# Replacements in a minibinder against a DUF6924 protein

The target is a DUF6924 domain-containing protein from Paracoccaceae: MVLITDVNAMKWQELCEDSLVENEMGFRADLRFVDAQRFIGSDEETLREAFPYPEAMVIFAVDDLTLSQKGRPVLCIDPEGQAVSFRAELNEIWQVDNNLSTGNLFFEELVEECVEDGYLKPLAEF

The starting design is a 64-residue helical minibinder: SRKERKKRVRKLGKIIQEVETYDELLEEVELFVKKEGLTDEETYTAFVVAEKAFKKIQQFKRHQ

Predicted complex (target, then binder):
Amino acid sequence: MVLITDVNAMKWQELCEDSLVENEMGFRADLRFVDAQRFIGSDEETLREAFPYPEAMVIFAVDDLTLSQKGRPVLCIDPEGQAVSFRAELNEIWQVDNNLSTGNLFFEELVEECVEDGYLKPLAEF
Amino acid sequence: SRKERKKRVRKLGKIIQEVETYDELLEEVELFVKKEGLTDEETYTAFVVAEKAFKKIQQFKRHQ
């Protein structure tokens, strides 16, 4: 999970800690946290160059929208650039990670089946 | 091709669900590499994907 906007270290730390809380089923995303200055203001192409498939199955980017919106919607980027990016609320990125890491769905299949209007559909539909 | 890679990843995912230890994982991936005749790049990808899938499956088993 990569920070691409300027934010204080405490707020970033809190978001990282919250992202590691297991849900009631015992799931959480397996994340690498990246807060290097060179990624602030980066576009998706720059992030794909830095985090290529297969080292990353998905790039989770934290921007101003993530930090300002209820549910803290994280930008989910296809490392291969084949599918459109989408938003997943912070407490739902475990679902993205699980489906992609296990090979249950490929990124374009996840977008086709589970994303509506640029947002990951609520868990209740699964 | 991308389609062929997807098919290999699905086959590998099924194999990994049967694996209980990291040593078994490495053995099964090595056998898969030989059976499929993978290139060096495809072999690297197979091990990376298998390790990620194995970590998720172990997470499932710990929480049931």

Binder helix 1 lies against target F106 and the acidic E80, E108 and E109. Helix 3 runs from target Y53 and P54, past T102, to the loop bearing M25, G26 and F27.

All structures and binding outcomes here are computed predictions rather than measurements. Each candidate is built from and compared with the best design so far, and its replacements are carried forward only where stated.

## R2->K, F60->L

Binder R2 forms salt bridges with target E80 and E108, while binder F60 rests on target F27 and T102. The pair is predicted to be neutral. K2 touches only target Q82, and L60 only F27. Binder I57 now meets target T102, which may offset part of the loss.

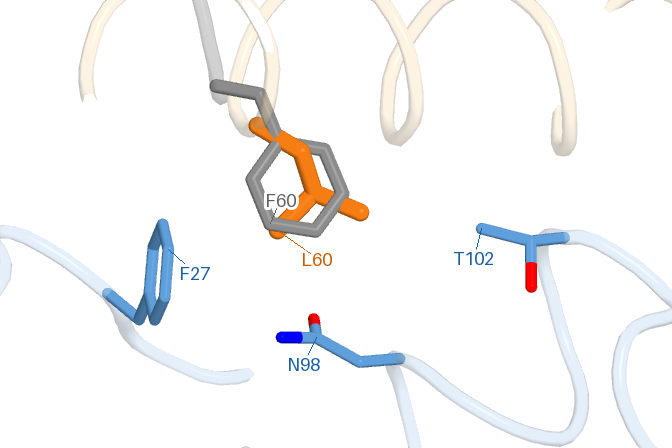
F60->L near target F27, N98 and T102, with the old side chain gray, the new one orange and target residues blue. The close-ups each come from a single predicted structure, whose polar contacts are dashed; only those that persist from model to model count as bonds in the text.

## R5->K, R10->Q, V49->L, K56->L

Binder R5 and R10 pair with target E80 and E109, V49 touches target M57, and K56 bridges target D30 and D97. This candidate is expected to be a much weaker binder. It cannot be placed reliably on the target, so lost charge pairing is only a possible cause.

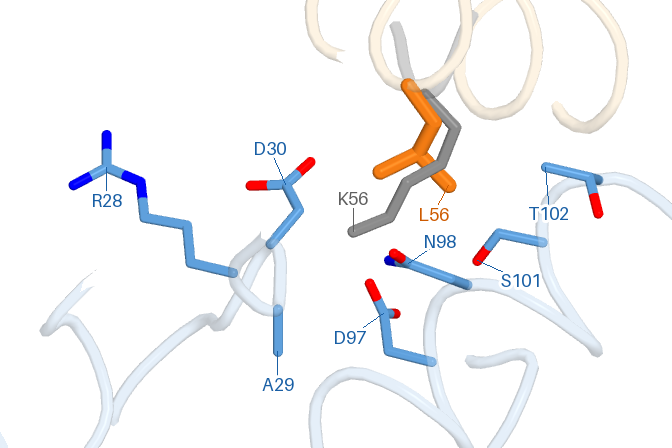
K56->L among target D30, D97, N98, S101 and T102.

## K6->R, V9->I, T39->N, H63->N

Binder K6 and V9 lie against target F106, H63 hydrogen-bonds to the backbone of target G26, and loop residue T39 has no steady contact. The replacements are predicted to be tolerated, without gain. R6 adds a salt bridge to target E109 and N63 a hydrogen bond to target M25, so extra contacts need not improve a design.

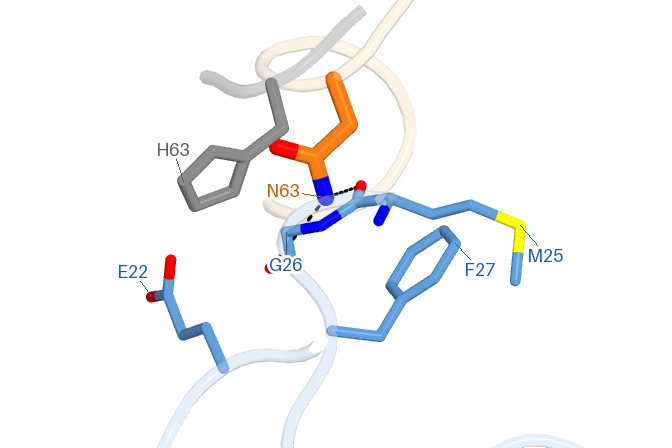
H63->N beside target E22, M25, G26 and F27.

## Y44->H, A53->L

Binder Y44 covers target P54 and E55, and the small A53 sits against target T102. The modelled interaction gets weaker. H44 retains a hydrogen bond to E55 but loses the packing, while L53 still meets T102. The smaller ring, the bulkier leucine or both could be responsible.

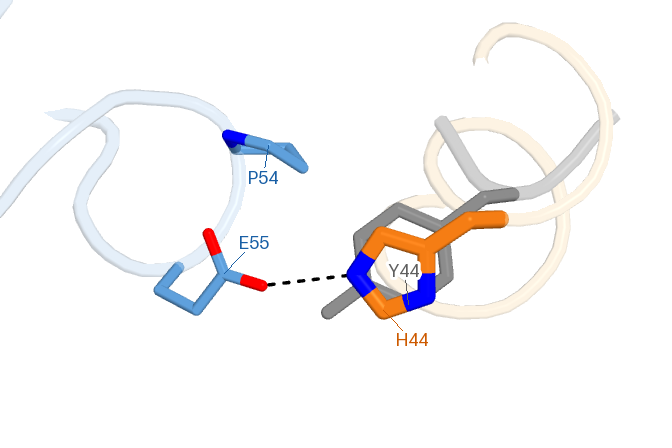
Y44->H beside target P54 and E55.

## R2->V, K6->R, Y44->I, A53->G

Binder R2 and K6 share target E108, Y44 contacts target P54 and E55, and A53 meets target T102. The combination is predicted to be deleterious. V2 forms no salt bridges, although R6 picks up target E80. I44 loses steady contact and G53 only grazes the target, so thinner packing along helix 3 may contribute.

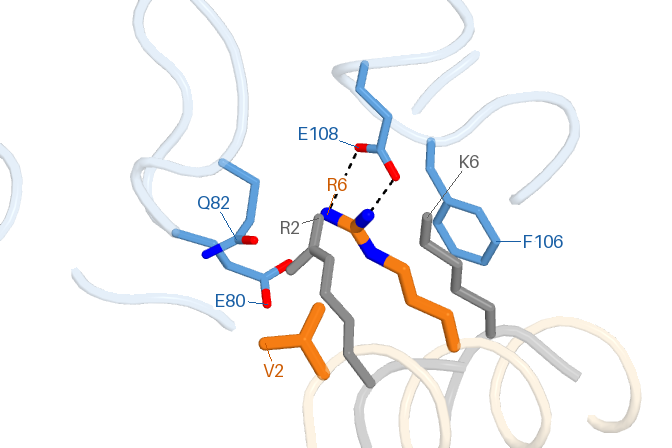
K6->R and R2->V with target E80, Q82, F106 and E108.

## G13->R, T45->V

Binder G13, in helix 1, has no steady contact, while T45 lies against target Y53 and P54. The pair is predicted to be beneficial and is carried forward. R13 hydrogen-bonds to the backbone of target T102 and lies along G103 and N104. V45 keeps the threonine's partners. Arginine's reach and valine's nonpolar fit against two rings are both plausible gains, and this candidate cannot separate them.

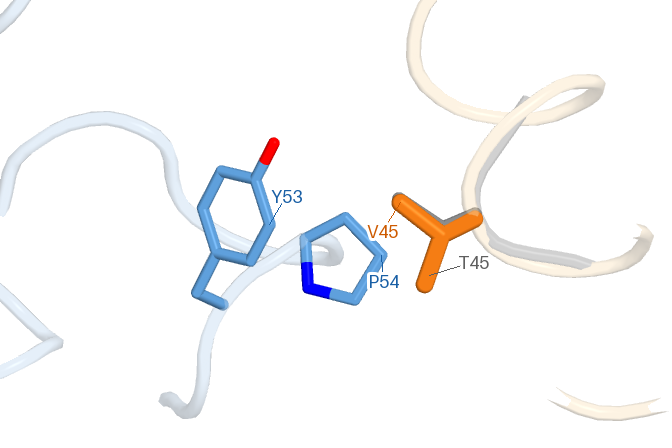
T45->V against target Y53 and P54.

## R5->M, K6->L, K56->H, Q59->L

Binder R5 pairs with target E80, K6 with target E108, and K56 with target D30 and D97; Q59 only brushes D30. The calculation strongly disfavors this candidate and finds no dependable placement for it. Stripping positive charge from helix 1, opposite an acidic patch, may be part of the reason.

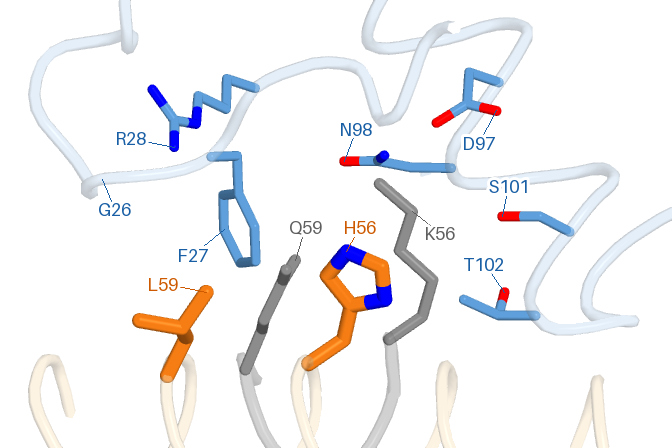
K56->H and Q59->L near target F27, R28, D97 and T102.

## V9->L, R10->Y, K55->G, H63->F

Binder V9 and R10 touch target F106, R10 and K55 pair with target E109 and D30 respectively, and H63 rests on target G26 and F27. The set is predicted to be very damaging. Y10 and G55 make no steady contact, and binder R13 loses its hydrogen bond. L9 and F63 still touch the target, so the lost polar contacts are the likelier cause.

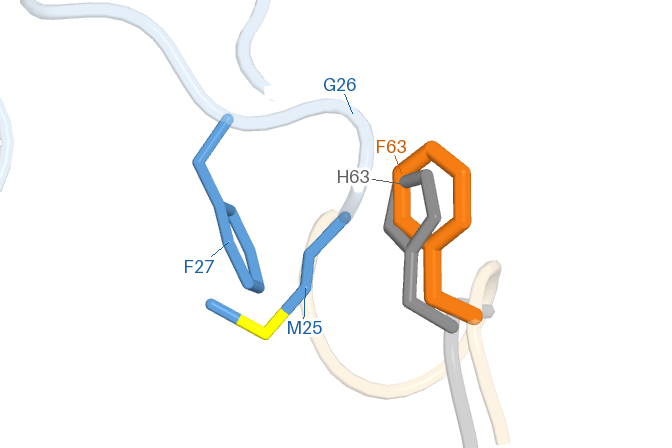
H63->F beside target M25, G26 and F27.

## F60->I, H63->N

Near the end of helix 3, binder F60 contacts target F27 and N98, and H63 target G26 and F27. The modelled interaction is essentially unchanged. Both new residues touch F27, and N63 hydrogen-bonds to the G26 backbone, suggesting that neither position needs a ring.

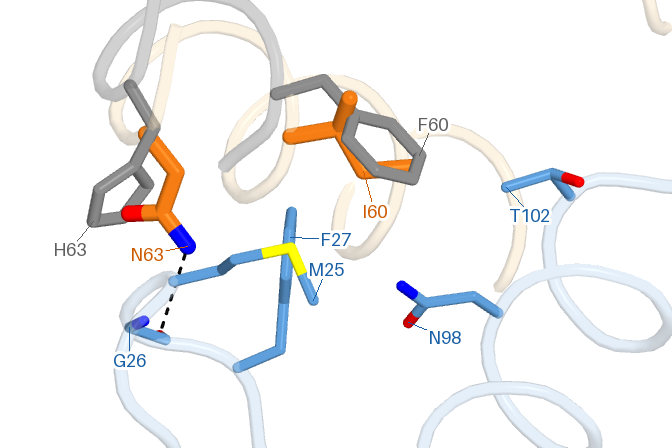
H63->N and F60->I with target G26, F27, N98 and T102.

## K6->Q, V9->I, K56->Q, H63->N

Binder K6 and V9 touch target F106, with K6 also pairing with E108. Binder K56 bridges target D30 and D97, and H63 lies on target G26 and F27. This candidate is expected to be a stronger binder and becomes the best design so far.

The binder shifts on the target. Q6 hydrogen-bonds to E108, I9 stays on F106, Q56 lies against target F27 and T102, and N63 bonds to the backbone of target M25. The two lysines' salt bridges thus appear dispensable, perhaps because glutamine costs less to bury. V9->I and H63->N appeared earlier in neutral candidates, which hints at the glutamines without isolating either.

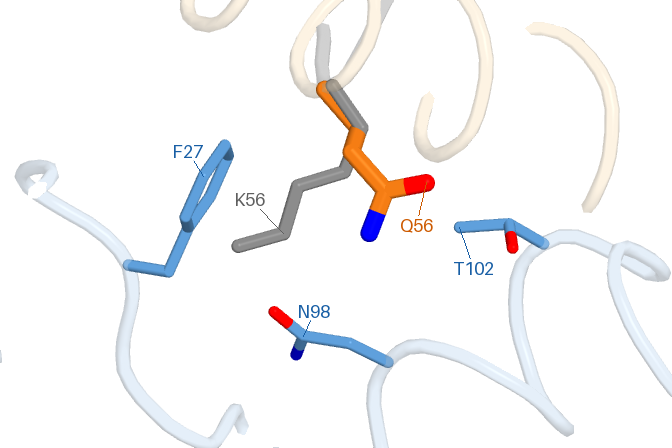
K56->Q near target F27, N98 and T102, with the old binder superimposed on the new pose.

## R5->Y, R10->Y, V48->S, V49->S

Binder R5 contacts target Y53 and E80, and R10 target F106 and E109. V48 grazes target M57, and V49 meets target T102. The replacements are predicted to be highly deleterious, and no reliable complex emerges. Tyrosine cannot form the salt bridges and serine offers little nonpolar surface, either of which might matter.

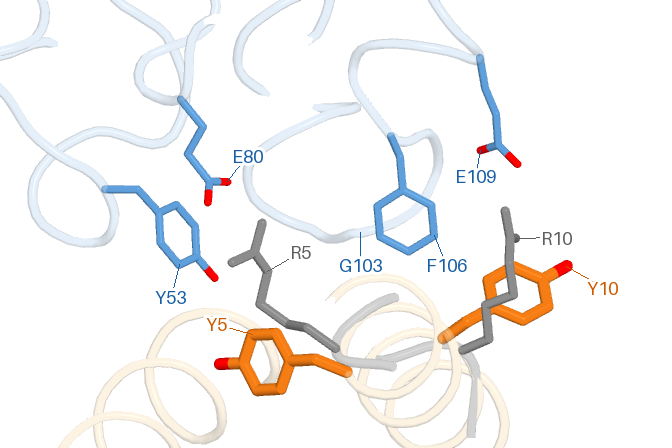
R10->Y and R5->Y, superimposed on the earlier pose, near target Y53, E80, F106 and E109.

## R5->Y, R10->Q, Y44->R, Q59->A

Binder R5 and R10 hold target E80 and E109, Y44 now only brushes target P54, and Q59 bonds to the backbone of target M25. The modelled interaction gets much weaker. The binder's position is uncertain, but the loss of both arginines, shared with the previous candidate, is a reasonable suspect.

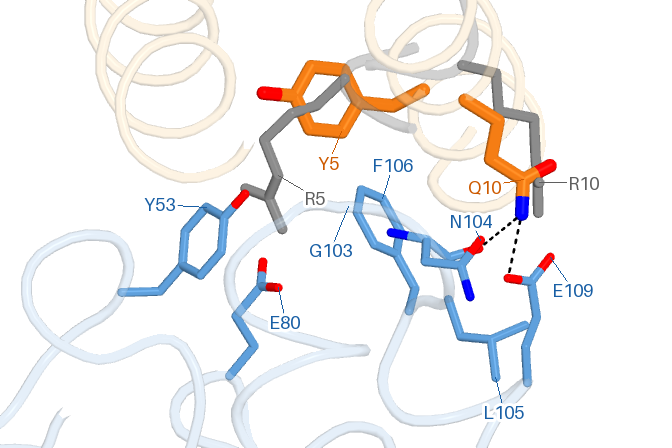
R5->Y and R10->Q with target Y53, E80, F106 and E109.

## I9->V, R13->G, V45->I, N63->K

Binder I9 and V45 touch target F106 and P54 respectively, while R13 and N63 hydrogen-bond to target T102 and M25. This candidate is strongly disfavored by the calculation. The binder shifts, G13 scarcely reaches T102, and K63 trades M25 for a salt bridge with target E22. V9 and I45 keep their partners, so the missing hydrogen bonds may explain the decline.

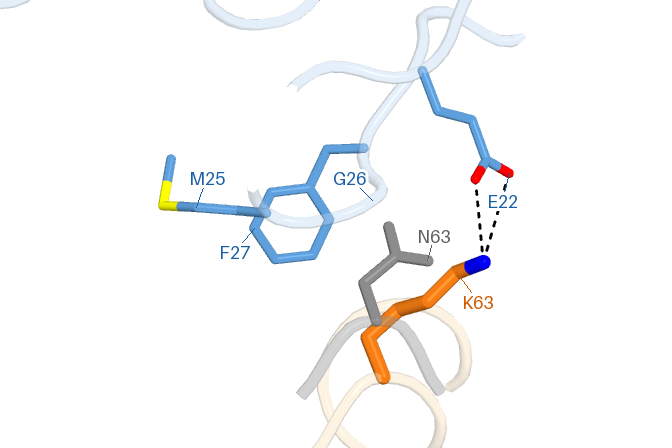
N63->K near target E22, M25, G26 and F27, with the old binder superimposed on the new pose.

## T39->N, T43->S, F47->R, F60->I

Binder T39, T43 and F47 have no steady contact with the target, and F60 now rests on target M25. The set is predicted to be advantageous, and all four replacements are carried forward. N39, S43 and R47 stay off the interface, I60 just brushes target F27, and binder V45 regains target Y53. These contacts do not readily explain the gain.

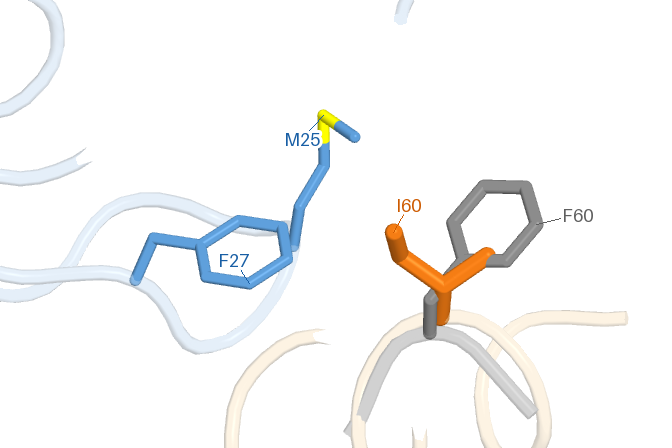
F60->I beside target M25 and F27.

## R2->H, Q6->F, R10->Y, A53->R

Binder R2 pairs with target D78, E80 and E108. Q6 and R10 contact target F106 and its neighboring glutamates, and A53 meets target T102. A far weaker binder is expected, with no trustworthy placement. Lost polar contacts on helix 1 or crowding by binder R53 could be at fault.

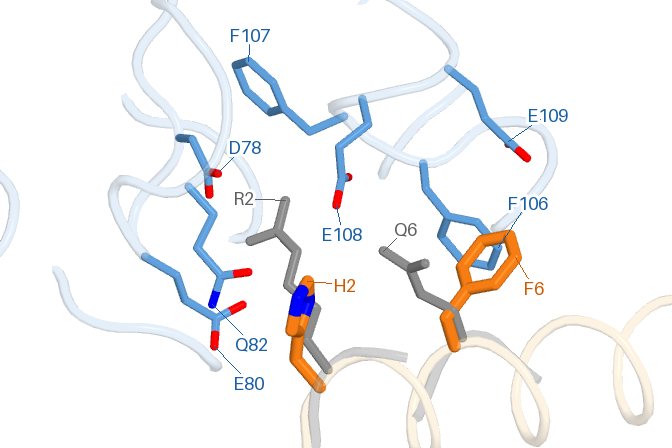
R2->H and Q6->F, superimposed on the earlier pose, near target D78, E80, F106 and E108.

## R2->K, I9->M, R10->W, A53->T

Binder R2 and R10 engage the target's acidic patch, I9 touches target F106, and A53 target T102. The combination is predicted to be severely damaging. The complex is too uncertain for contacts to be read. R2->K was tolerated in an earlier setting, so suspicion falls on the others, particularly R10->W.

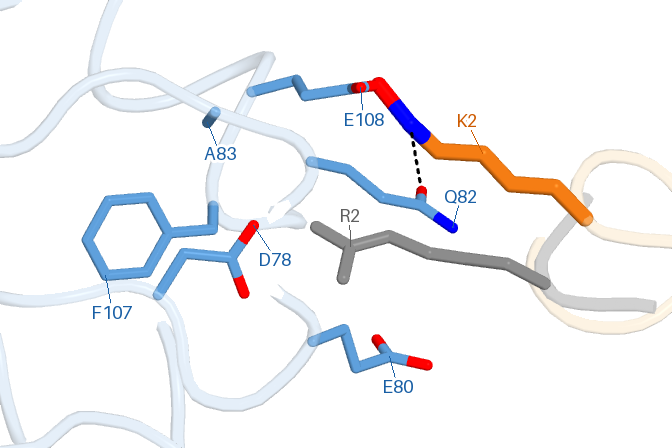
R2->K near target D78, E80, Q82 and E108.

## R10->E, N63->V

Binder R10 lies on target F106 and pairs with E109, while N63 bonds to the backbone of target M25. The modelled interaction becomes far weaker. E10 still touches F106 but puts a negative charge beside E109, and V63 touches M25 without the hydrogen bond. Repulsion is a likely cause, though the lost bond may add to it.

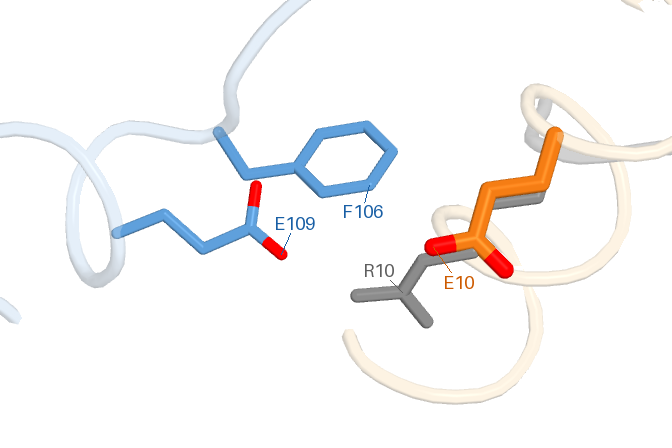
R10->E beside target F106 and E109.

## R5->W, Q6->M, I9->Y, I60->V

Binder R5 engages target Y53 and E80, Q6 and I9 lie on target F106, and I60 grazes target F27. The calculation heavily disfavors this candidate and settles on no reliable arrangement. The large rings may crowd helix 1's contact face just as its polar links to target E80 and E108 are removed.

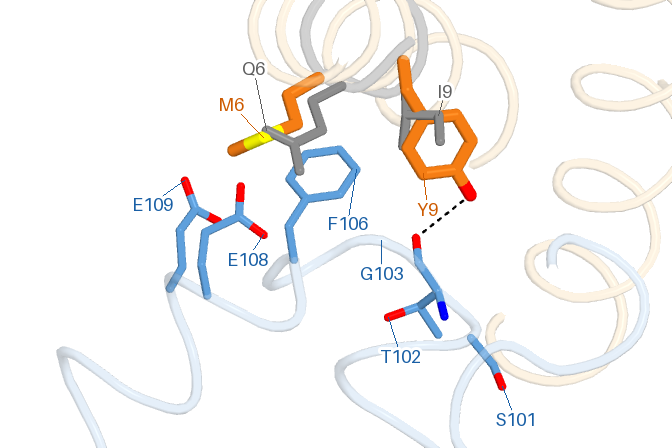
Q6->M and I9->Y near target T102, G103, F106 and E108.

## R10->T, R13->T, V49->N, K52->M

Binder R10 and K52 pair with target E109 and D30, while R13 and V49 contact target T102. These replacements are predicted to be strongly deleterious. The binder shifts and both salt bridges disappear. T13 keeps a backbone bond to T102, N49 bonds to target Y53, and M52 meets target M57, apparently too little to compensate.

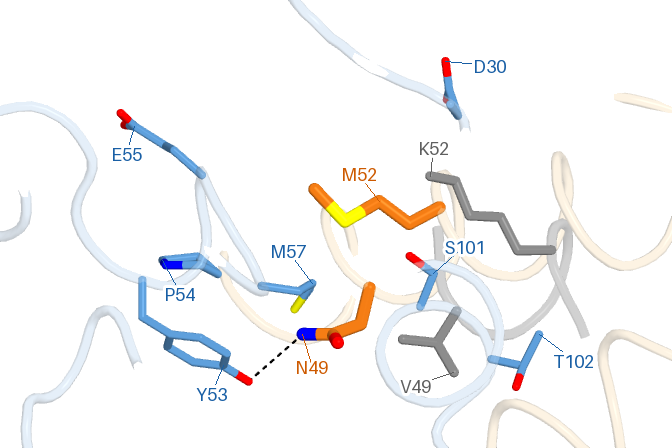
V49->N and K52->M among target D30, Y53, M57 and T102.

## The final design and what the predictions favor

The best design overall combines K6->Q, V9->I, G13->R, T39->N, T43->S, T45->V, F47->R, K56->Q, F60->I and H63->N. It has a confidently modelled interface and is expected to be a much stronger binder than the start.

Its sequence is: SRKERQKRIRKLRKIIQEVETYDELLEEVELFVKKEGLNDEESYVARVVAEKAFKQIQQIKRNQ

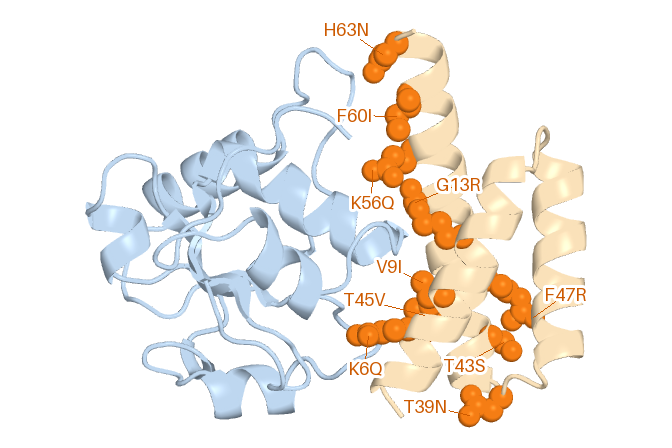
The final complex, with the target pale blue, the binder pale orange and side chains that differ from the start as orange spheres.

On helix 1, the predictions favor arginine at binder positions 5 and 10, where it can both lie against a target ring (Y53, F106) and pair with a glutamate (E80, E109). Every candidate replacing either fares far worse, although neither is replaced alone. Binder R2 adds salt bridges but appears less critical. Q6 and I9 cover target F106, and R13 reaches the backbone of target T102.

On helix 3, they favor compact nonpolar side chains at binder positions 45, 49 and 53, facing target Y53, P54 and T102, with binder K52 pairing with target D30. Neutral amides at binder positions 56, 59 and 63 supply hydrogen bonds to target T102 and the M25 backbone, and position 60 needs no aromatic ring.

The predictions disfavor candidates that put an acid at binder position 10, shorten R13, or bring aromatic side chains onto the contact face of helix 1, though each of these lessons rests on replacements made in groups.